A nanobody against an alphaproteobacterial cupin domain protein

The binder covered a surface made of β-strands and their neighboring loops, where aromatic side chains lie among many charged and mostly acidic ones. The target was an (S)-ureidoglycine aminohydrolase cupin domain-containing protein from Alphaproteobacteria, and the binder was a 121-residue nanobody. All structures here were modeled, and every statement about binding is a prediction drawn from those models, with nothing measured.

Target sequence: MTTLLQQVAPTGDVEHDKPAPDRLIAGDPDFTTWNLEERDGLYAGIWKSTPGKWRVVYDEWEYFRILSGVSILTDADGTETRLEAGDSYILRPGFEGTWEVVETTTKDYVIRL

Starting nanobody: EVQLVESGGGLVQPGGSLRLSCAASGSAVSIHHMAWYRQAPGKGRELVAGIMRSGSTYYADSVKGRFTISRDNAKNTLYLQMNSLRPEDTAVYYCAFLDLGLLGHNFKMYWGQGTLVTVSS

A model of the two together, with the target as the first chain:
């Protein structure tokens, strides 16, 4: 029976991955994800990455909040946004650019297809 | 690399039916979360229906009750049964596949070439 209230925390099942090889620009980052919700095309949970840089192409909608670390998100025009603990953003379909993890970064997220 | 090939599009009268198919192939192909999107002329690509890793299905409000998504995991094939078609369903329909290993951060989505559905008298 699924609880009706669940804390968003890095607990339970964990998944490990890396950027797709054709997207990797620098480093050897390792992704760790605790995905806590999967329903109706919606995902929510916590994601972590060690340092590295890779290309991103968003076909999905995402809200995220940085919990720790330092990252830099660069858009297609070359505009850089520094991401630190407490920063929250929305990425909409059509965003293209790069995500660089400078210091191991964690975020919580809500992703909708 | 995953390849997706849609088929089954065509011209149909309002009220008619079509069944779209999407065959998935490629090294290390696994069907977990797949979806149908569509794009009408001059509009953005929109979600039509999806089937989650769990097998749970979901639909855009505009197609609920008329469209049914299903898959055959043994054949790596996704289907969309479209009934009671309307002129506003006219669009290029795309099959999409999500790489399971990228949950929680920018999905790598694989797209087919699309198949045109035209609903007109």
């Amino acid at each position: 029976m699924t609880t009706l209230l669940q804390q968003v925390a890095p607990t339970g099942d964990v998944e490990h991955d890396k950027p797709a090889p054709d997207r990797l620009i620098a480093g050897d980052p390792d992704f760790t994800t605790w995905n806590l919700e999967e329903r109706d095309g919606l995902y929510a949970g916590i994601w972590k990455s060690t340092p590295g840089k890779w290309r991103v192409v968003y076909d999905e909608w995402e809200y995220f909040r940085i919990l720790s670390g330092v990252s830099i998100l660069t858009d297609a025009d070359g505009t850089e946004t520094r991401l630190e603990a407490g920063d929250s953003y929305i990425l909409r379909p059509g965003f293209e650019g790069t995500w660089e993890v400078v210091e191991t970064t964690t975020k919580d997220y809500v992703i909708r297809l | 690399e995953v390849q997706l090939v849609e088929s089954g599009g065509g011209l149909v009268q309002p009220g008619g039916s079509l069944r779209l198919s999407c065959a998935a192939s490629g090294s290390a192909v696994s069907i977990h979360h797949m979806a149908w999107y569509r794009q009408a002329p001059g509009k953005g690509r929109e979600l039509v229906a999806g089937i989650m890793r769990s097998g749970s299905t979901y639909y855009a409000d505009s197609v609920k009750g008329r469209f049914t998504i299903s898959r055959d995991n043994a054949k790596n094939t996704l289907y969309l049964q479209m009934n009671s078609l309307r002129p506003e369903d006219t669009a290029v329909y795309y099959c999409a596949f999500l790489d399971l290993g990228l949950l929680g951060h920018n999905f790598k989505m694989y797209w087919g070439q699309g198949t045109l559905v035209t609903v007109s008298s």

Residues are numbered sequentially along each chain, without an antibody numbering scheme. In the starting model, CDR3 supplied most of the contacts, while H33 of CDR1 and M52, R53 and Y58 of CDR2 met the target around E38 to Y43. Each variant was made from the parent sequence, meaning the best design up to that point, and compared with it.

The CDR3 swap N106Y was predicted to impair binding severely. The asparagine had hydrogen-bonded to the target's R23, E60 and V57 backbone while lying against V56 to Y58. With tyrosine, the model could not place the binder reliably. A large ring probably does not fit where a small amide served several polar partners.

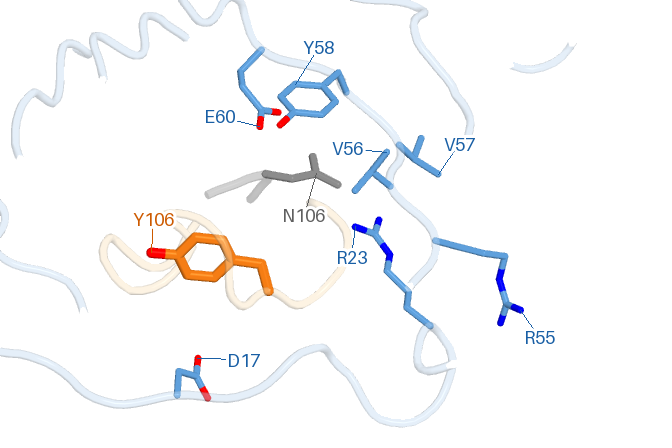
N106Y laid onto the earlier design's pose near target R23, V57 and E60, with the old side chain in gray, the new one in orange and target residues in blue. The close-ups each come from a single predicted structure, whose polar contacts are dashed; some don't hold up in repeat predictions, and the text doesn't count them.

L103F, also in CDR3, was disfavored by the calculation. The leucine had rested on target Y43, with its backbone hydrogen-bonded to T33. The variant gave no dependable pose, so crowding by the rigid ring is only a possible explanation.

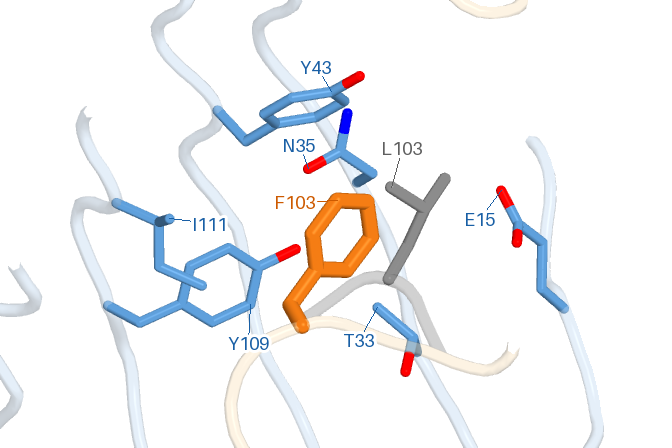
L103F with target T33, N35 and Y43.

With N106D, predicted binding was reduced. The aspartate formed a salt bridge with target R23, but the asparagine's other contacts were gone. Aspartate has nearly the same shape and lacks the amide's hydrogen-bond donor, which this site appeared to need.

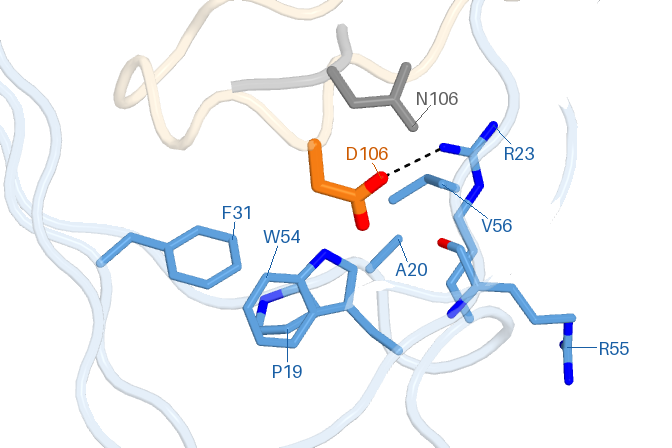
N106D with target R23, R55 and V56.

F107A in CDR3 left predicted binding about the same. The phenylalanine had lain against target Y43, E60, I111 and L113 and made a backbone hydrogen bond to E60, whereas alanine only grazed R23, V57 and E60. The binder's S54 gained a hydrogen bond to target E38, but the contacts did not clearly explain why losing the ring cost so little. The parent sequence kept F107.

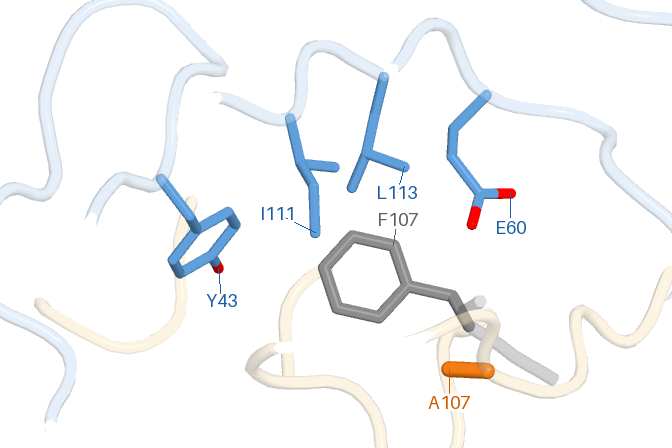
F107A with target Y43, E60, I111 and L113.

M109F, near the end of CDR3, was predicted to improve binding. Methionine had touched only target D59, while phenylalanine reached D59, E60 and L113. A flat, rigid ring plausibly covered this patch of loop better than a flexible chain did. The variant became the parent sequence.

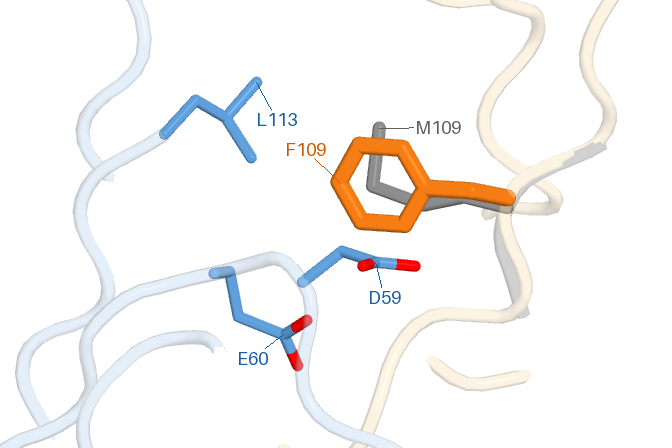
M109F with target D59, E60 and L113.

The CDR2 swap Y58F made the nanobody more likely to bind, by the model. Both rings lay on the target's loop at D40 and G41, and elsewhere the binder's H33 lost its contact with target L113. The tyrosine hydroxyl had made no hydrogen bond to the target, so removing it may have spared the cost of partly burying a polar group, though the contacts did not establish this. F58 was carried forward alongside F109.

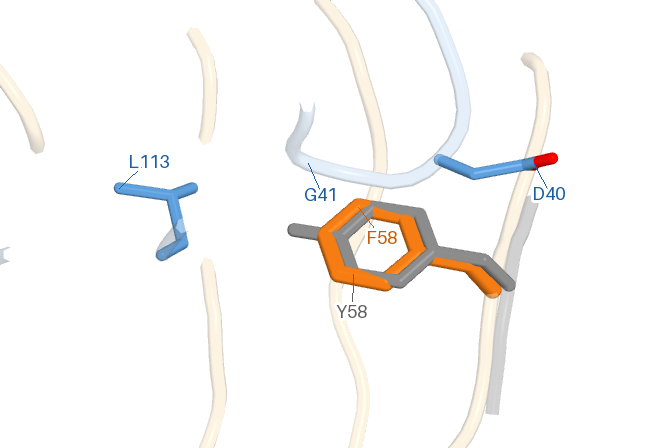
Y58F with target D40, G41 and L113.

N106D, tried on this new parent sequence, was again predicted to be harmful. This time the aspartate kept the contacts along target V56 to Y58 and the hydrogen bond to the V57 backbone, and it formed a salt bridge with R23. However, its negative charge sat close to E60, formerly a hydrogen-bond partner, and repulsion may have outweighed the new ion pair. In CDR2, M52 also lost its contact with target Y43, and R53 its salt bridge with E15.

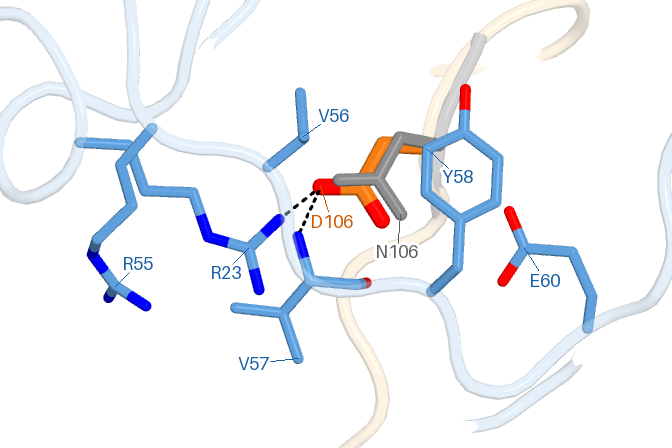
N106D with target R23, V57 and E60.

Predicted binding was essentially unchanged by G101P in CDR3. Glycine had only brushed target D17, and proline made fuller contact with it. The loop seemed to accept a more rigid backbone here without profiting from it, and the swap was not kept.

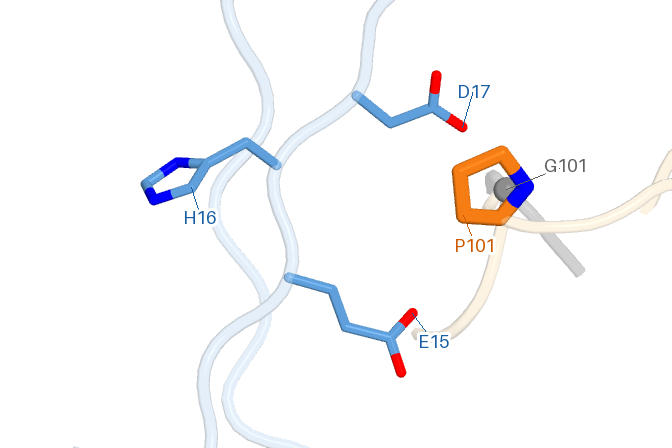
G101P with target E15, H16 and D17.

The CDR3 swap G104H was predicted to impair binding. Glycine had made a backbone hydrogen bond to target K107, which the histidine gave up for a glancing contact with I111. The binder's L102 moved from target P19 to the E15 to D17 stretch, H105 lost target F31, and M52 lost G41. These shifts suggested that the loop had to move to make room for a side chain.

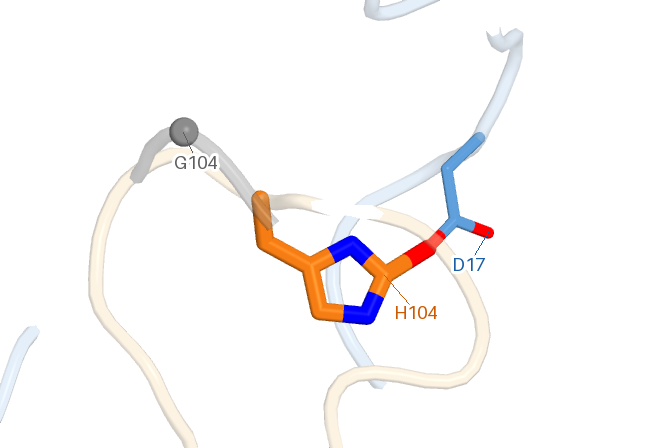
G104H near target D17, with the old binder laid onto the new pose.

G104V made binding less likely, by the model. Valine touched target N35, Y43 and Y109, but the hydrogen bond to K107 disappeared. So did the backbone bond from the binder's L103 to target T33, along with the contacts of K108 with target R23 and M52 with G41. The new nonpolar contacts apparently did not make up for the lost backbone bonds.

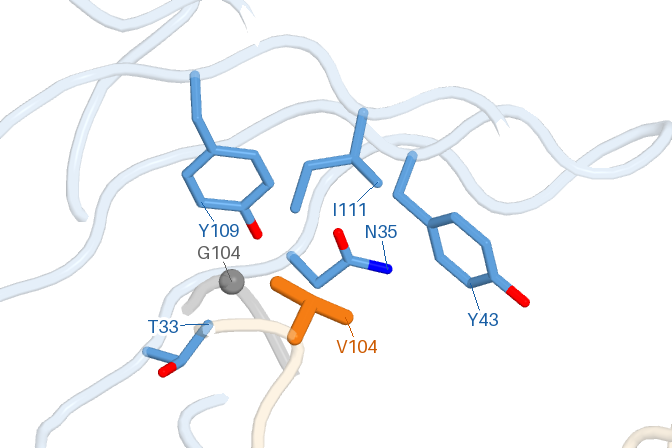
G104V with target T33, N35, Y43 and Y109.

The calculation disfavored F109Y. Like phenylalanine, the tyrosine lay against target D59 and E60, and it added a hydrogen bond to E60. The contacts therefore did not explain the result. One possibility is that the hydroxyl paid more for leaving water than the new bond returned.

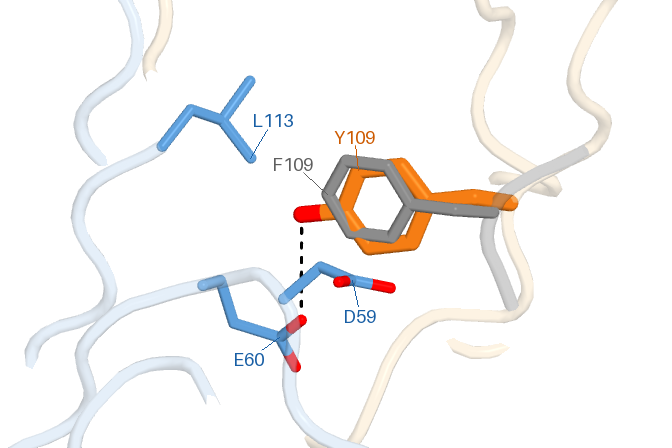
F109Y with target D59, E60 and L113.

With G104N, predicted binding was greatly reduced. Asparagine still offered a hydrogen bond to target K107, as the glycine backbone had, and it touched W47 and Y109. However, the binder's H105 and N106 picked up new bonds to target R23 and D17, respectively, while M52 lost R39, G41 and Y43. Even a polar side chain able to reach K107 seemed to unsettle the wider interface.

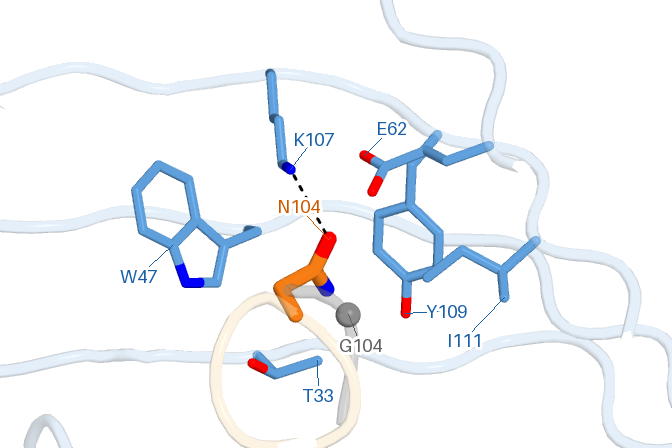
G104N with target W47, K107 and Y109.

H105W in CDR3 was predicted to be very harmful. Histidine had sat in an aromatic pocket formed by target F31, W47, W54 and W99, hydrogen-bonding to W54 and K107. Tryptophan lay instead against T33, N35, Y43, Y109 and I111. The binder's L102 lost target P19, and L103 lost both N35 and its backbone bond to T33. The double ring was probably too large for the pocket.

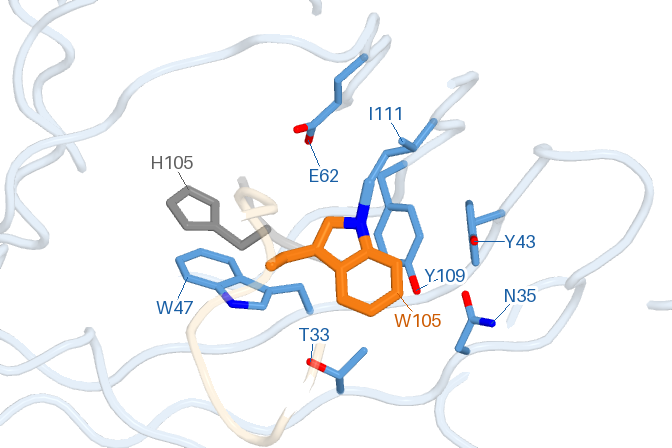
H105W with target T33, N35, Y43, Y109 and I111.

F109L made the nanobody far less likely to bind, by the model. Phenylalanine had covered target D59 and E60, but the leucine variant yielded no trustworthy pose, so the cause is uncertain. Taken with the methionine and tyrosine results, this suggested a preference for a flat, nonpolar ring over hydrophobic bulk in general.

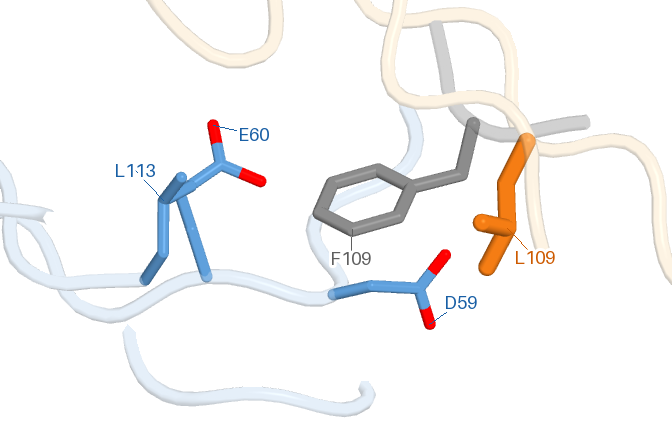
F109L with target D59, E60 and L113.

L103G was predicted to be harmless, though no better than the parent sequence. Glycine gave up the leucine's contacts with target N35 and Y43 but kept the backbone hydrogen bond to T33. The position thus seemed to contribute mainly through its backbone, tolerating less bulk although phenylalanine had been disfavored. Leucine was retained.

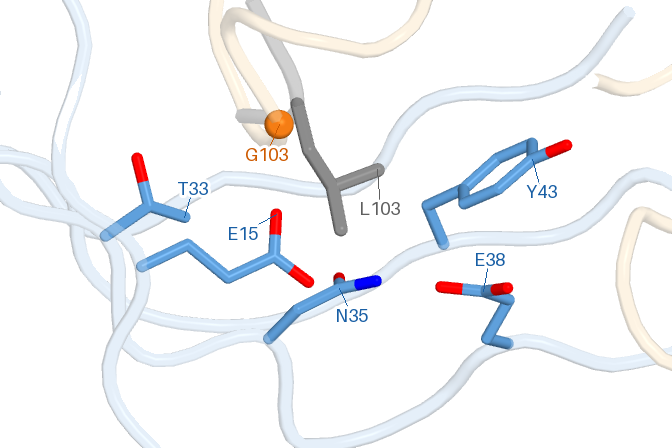
L103G with target T33, N35 and Y43.

L98V, near the start of CDR3, made no real difference to predicted binding. Valine touched target L113 just as leucine had, and the binder's F109 regained a contact with that residue. Either aliphatic side chain appeared adequate, and the parent sequence stayed as it was.

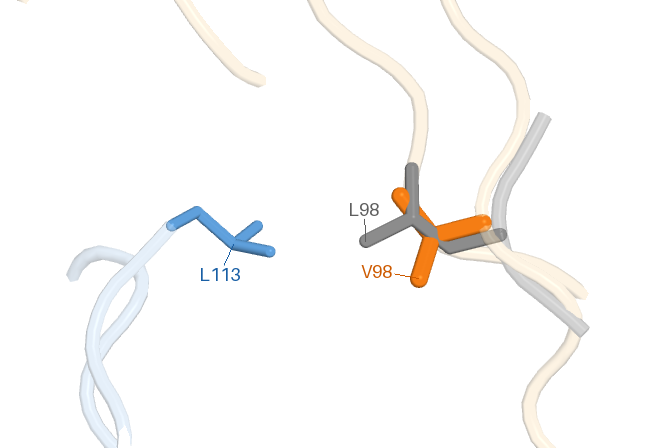
L98V with target L113.

G104L was strongly disfavored by the calculation. Leucine touched target Y109 in place of glycine's hydrogen bond to K107. The binder's F107 gained a backbone bond to target R23, but M52 lost R39 and G41, and R53 lost its salt bridge with E15. As with the other replacements for this glycine, the disturbance reached CDR2, which suggested that the loop had no room for a side chain here.

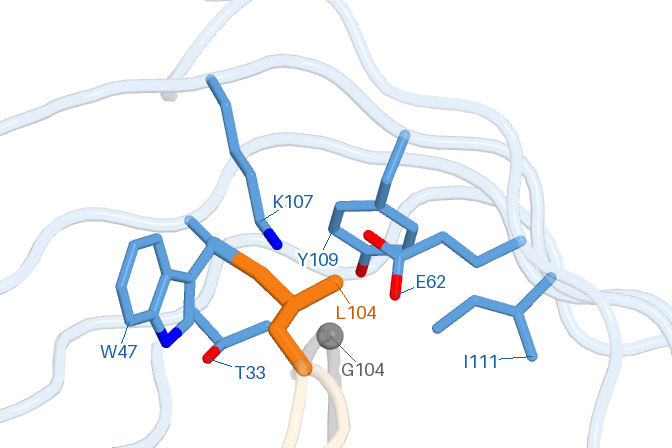
G104L with target K107, Y109 and I111.

Predicted binding fell sharply with H105L. Leucine lay against target T33, Y109 and I111, leaving the aromatic pocket and the hydrogen bonds to W54 and K107 behind, and the binder's M52 lost target G41. Since neither leucine nor tryptophan stayed in the pocket, it probably needs histidine's combination of a small ring and polar nitrogens.

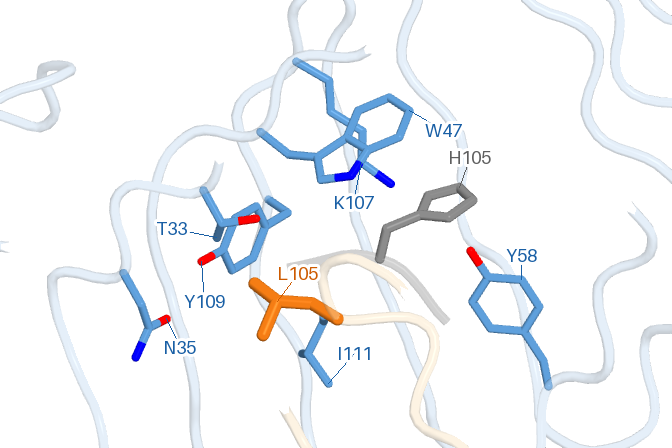
H105L with target T33, W47, Y109 and I111.

N106T was predicted to impair binding greatly. Threonine kept the contacts with target V56 and Y58 and the hydrogen bonds to E60 and the V57 backbone, but lost the bond to R23. The binder's F107 backbone bonded to R23 instead, and H105 lost its hydrogen bond to target K107. The shorter, branched side chain may have been unable to span the site without pulling its neighbors out of position.

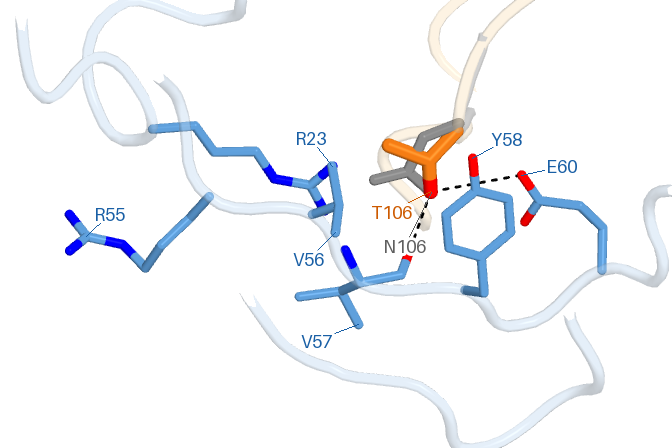
N106T with target R23, V56, V57 and E60.

The best design overall carried M109F and Y58F. Its predicted binding was much improved over the starting nanobody, and confidence in the modeled interface was moderate.

Final nanobody: EVQLVESGGGLVQPGGSLRLSCAASGSAVSIHHMAWYRQAPGKGRELVAGIMRSGSTFYADSVKGRFTISRDNAKNTLYLQMNSLRPEDTAVYYCAFLDLGLLGHNFKFYWGQGTLVTVSS

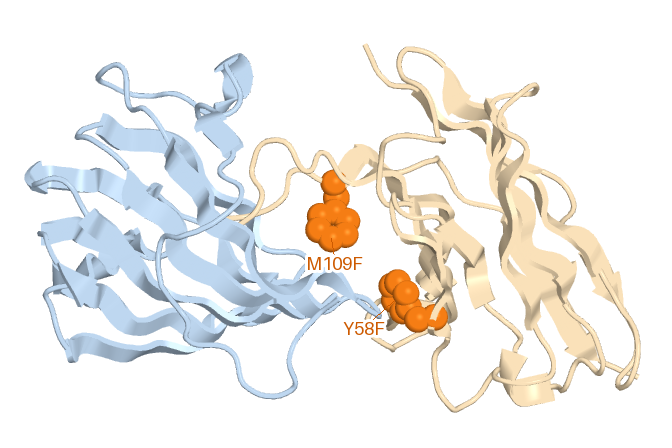
The whole final complex, with the target in pale blue, the binder in pale orange and the side chains that differ from the start as orange spheres.

For this target, the predictions favored a binder built around G104, H105 and N106 of CDR3. Glycine let the backbone reach target K107, histidine occupied the pocket of F31, W47, W54 and W99, and asparagine's neutral amide linked R23, E60 and the V57 backbone. Around that core, phenylalanine was preferred at binder position 109, over target D59 and E60, and it did better than tyrosine at binder position 58, over D40 and G41. Binder positions 98, 101, 103 and 107 each tolerated a swap without predicted gain. The binder's H33, M52, R53 and K108 also made contacts but were never varied.

The calculations argued against adding a side chain at binder position 104, replacing H105 with a bulkier or purely aliphatic residue, or putting an acidic, branched or aromatic residue at 106. They also disfavored phenylalanine at 103 and either tyrosine or leucine at 109. An extra salt bridge or hydrogen bond was not enough to improve predicted binding, and the favored swaps were both nonpolar rings placed outside the central three residues.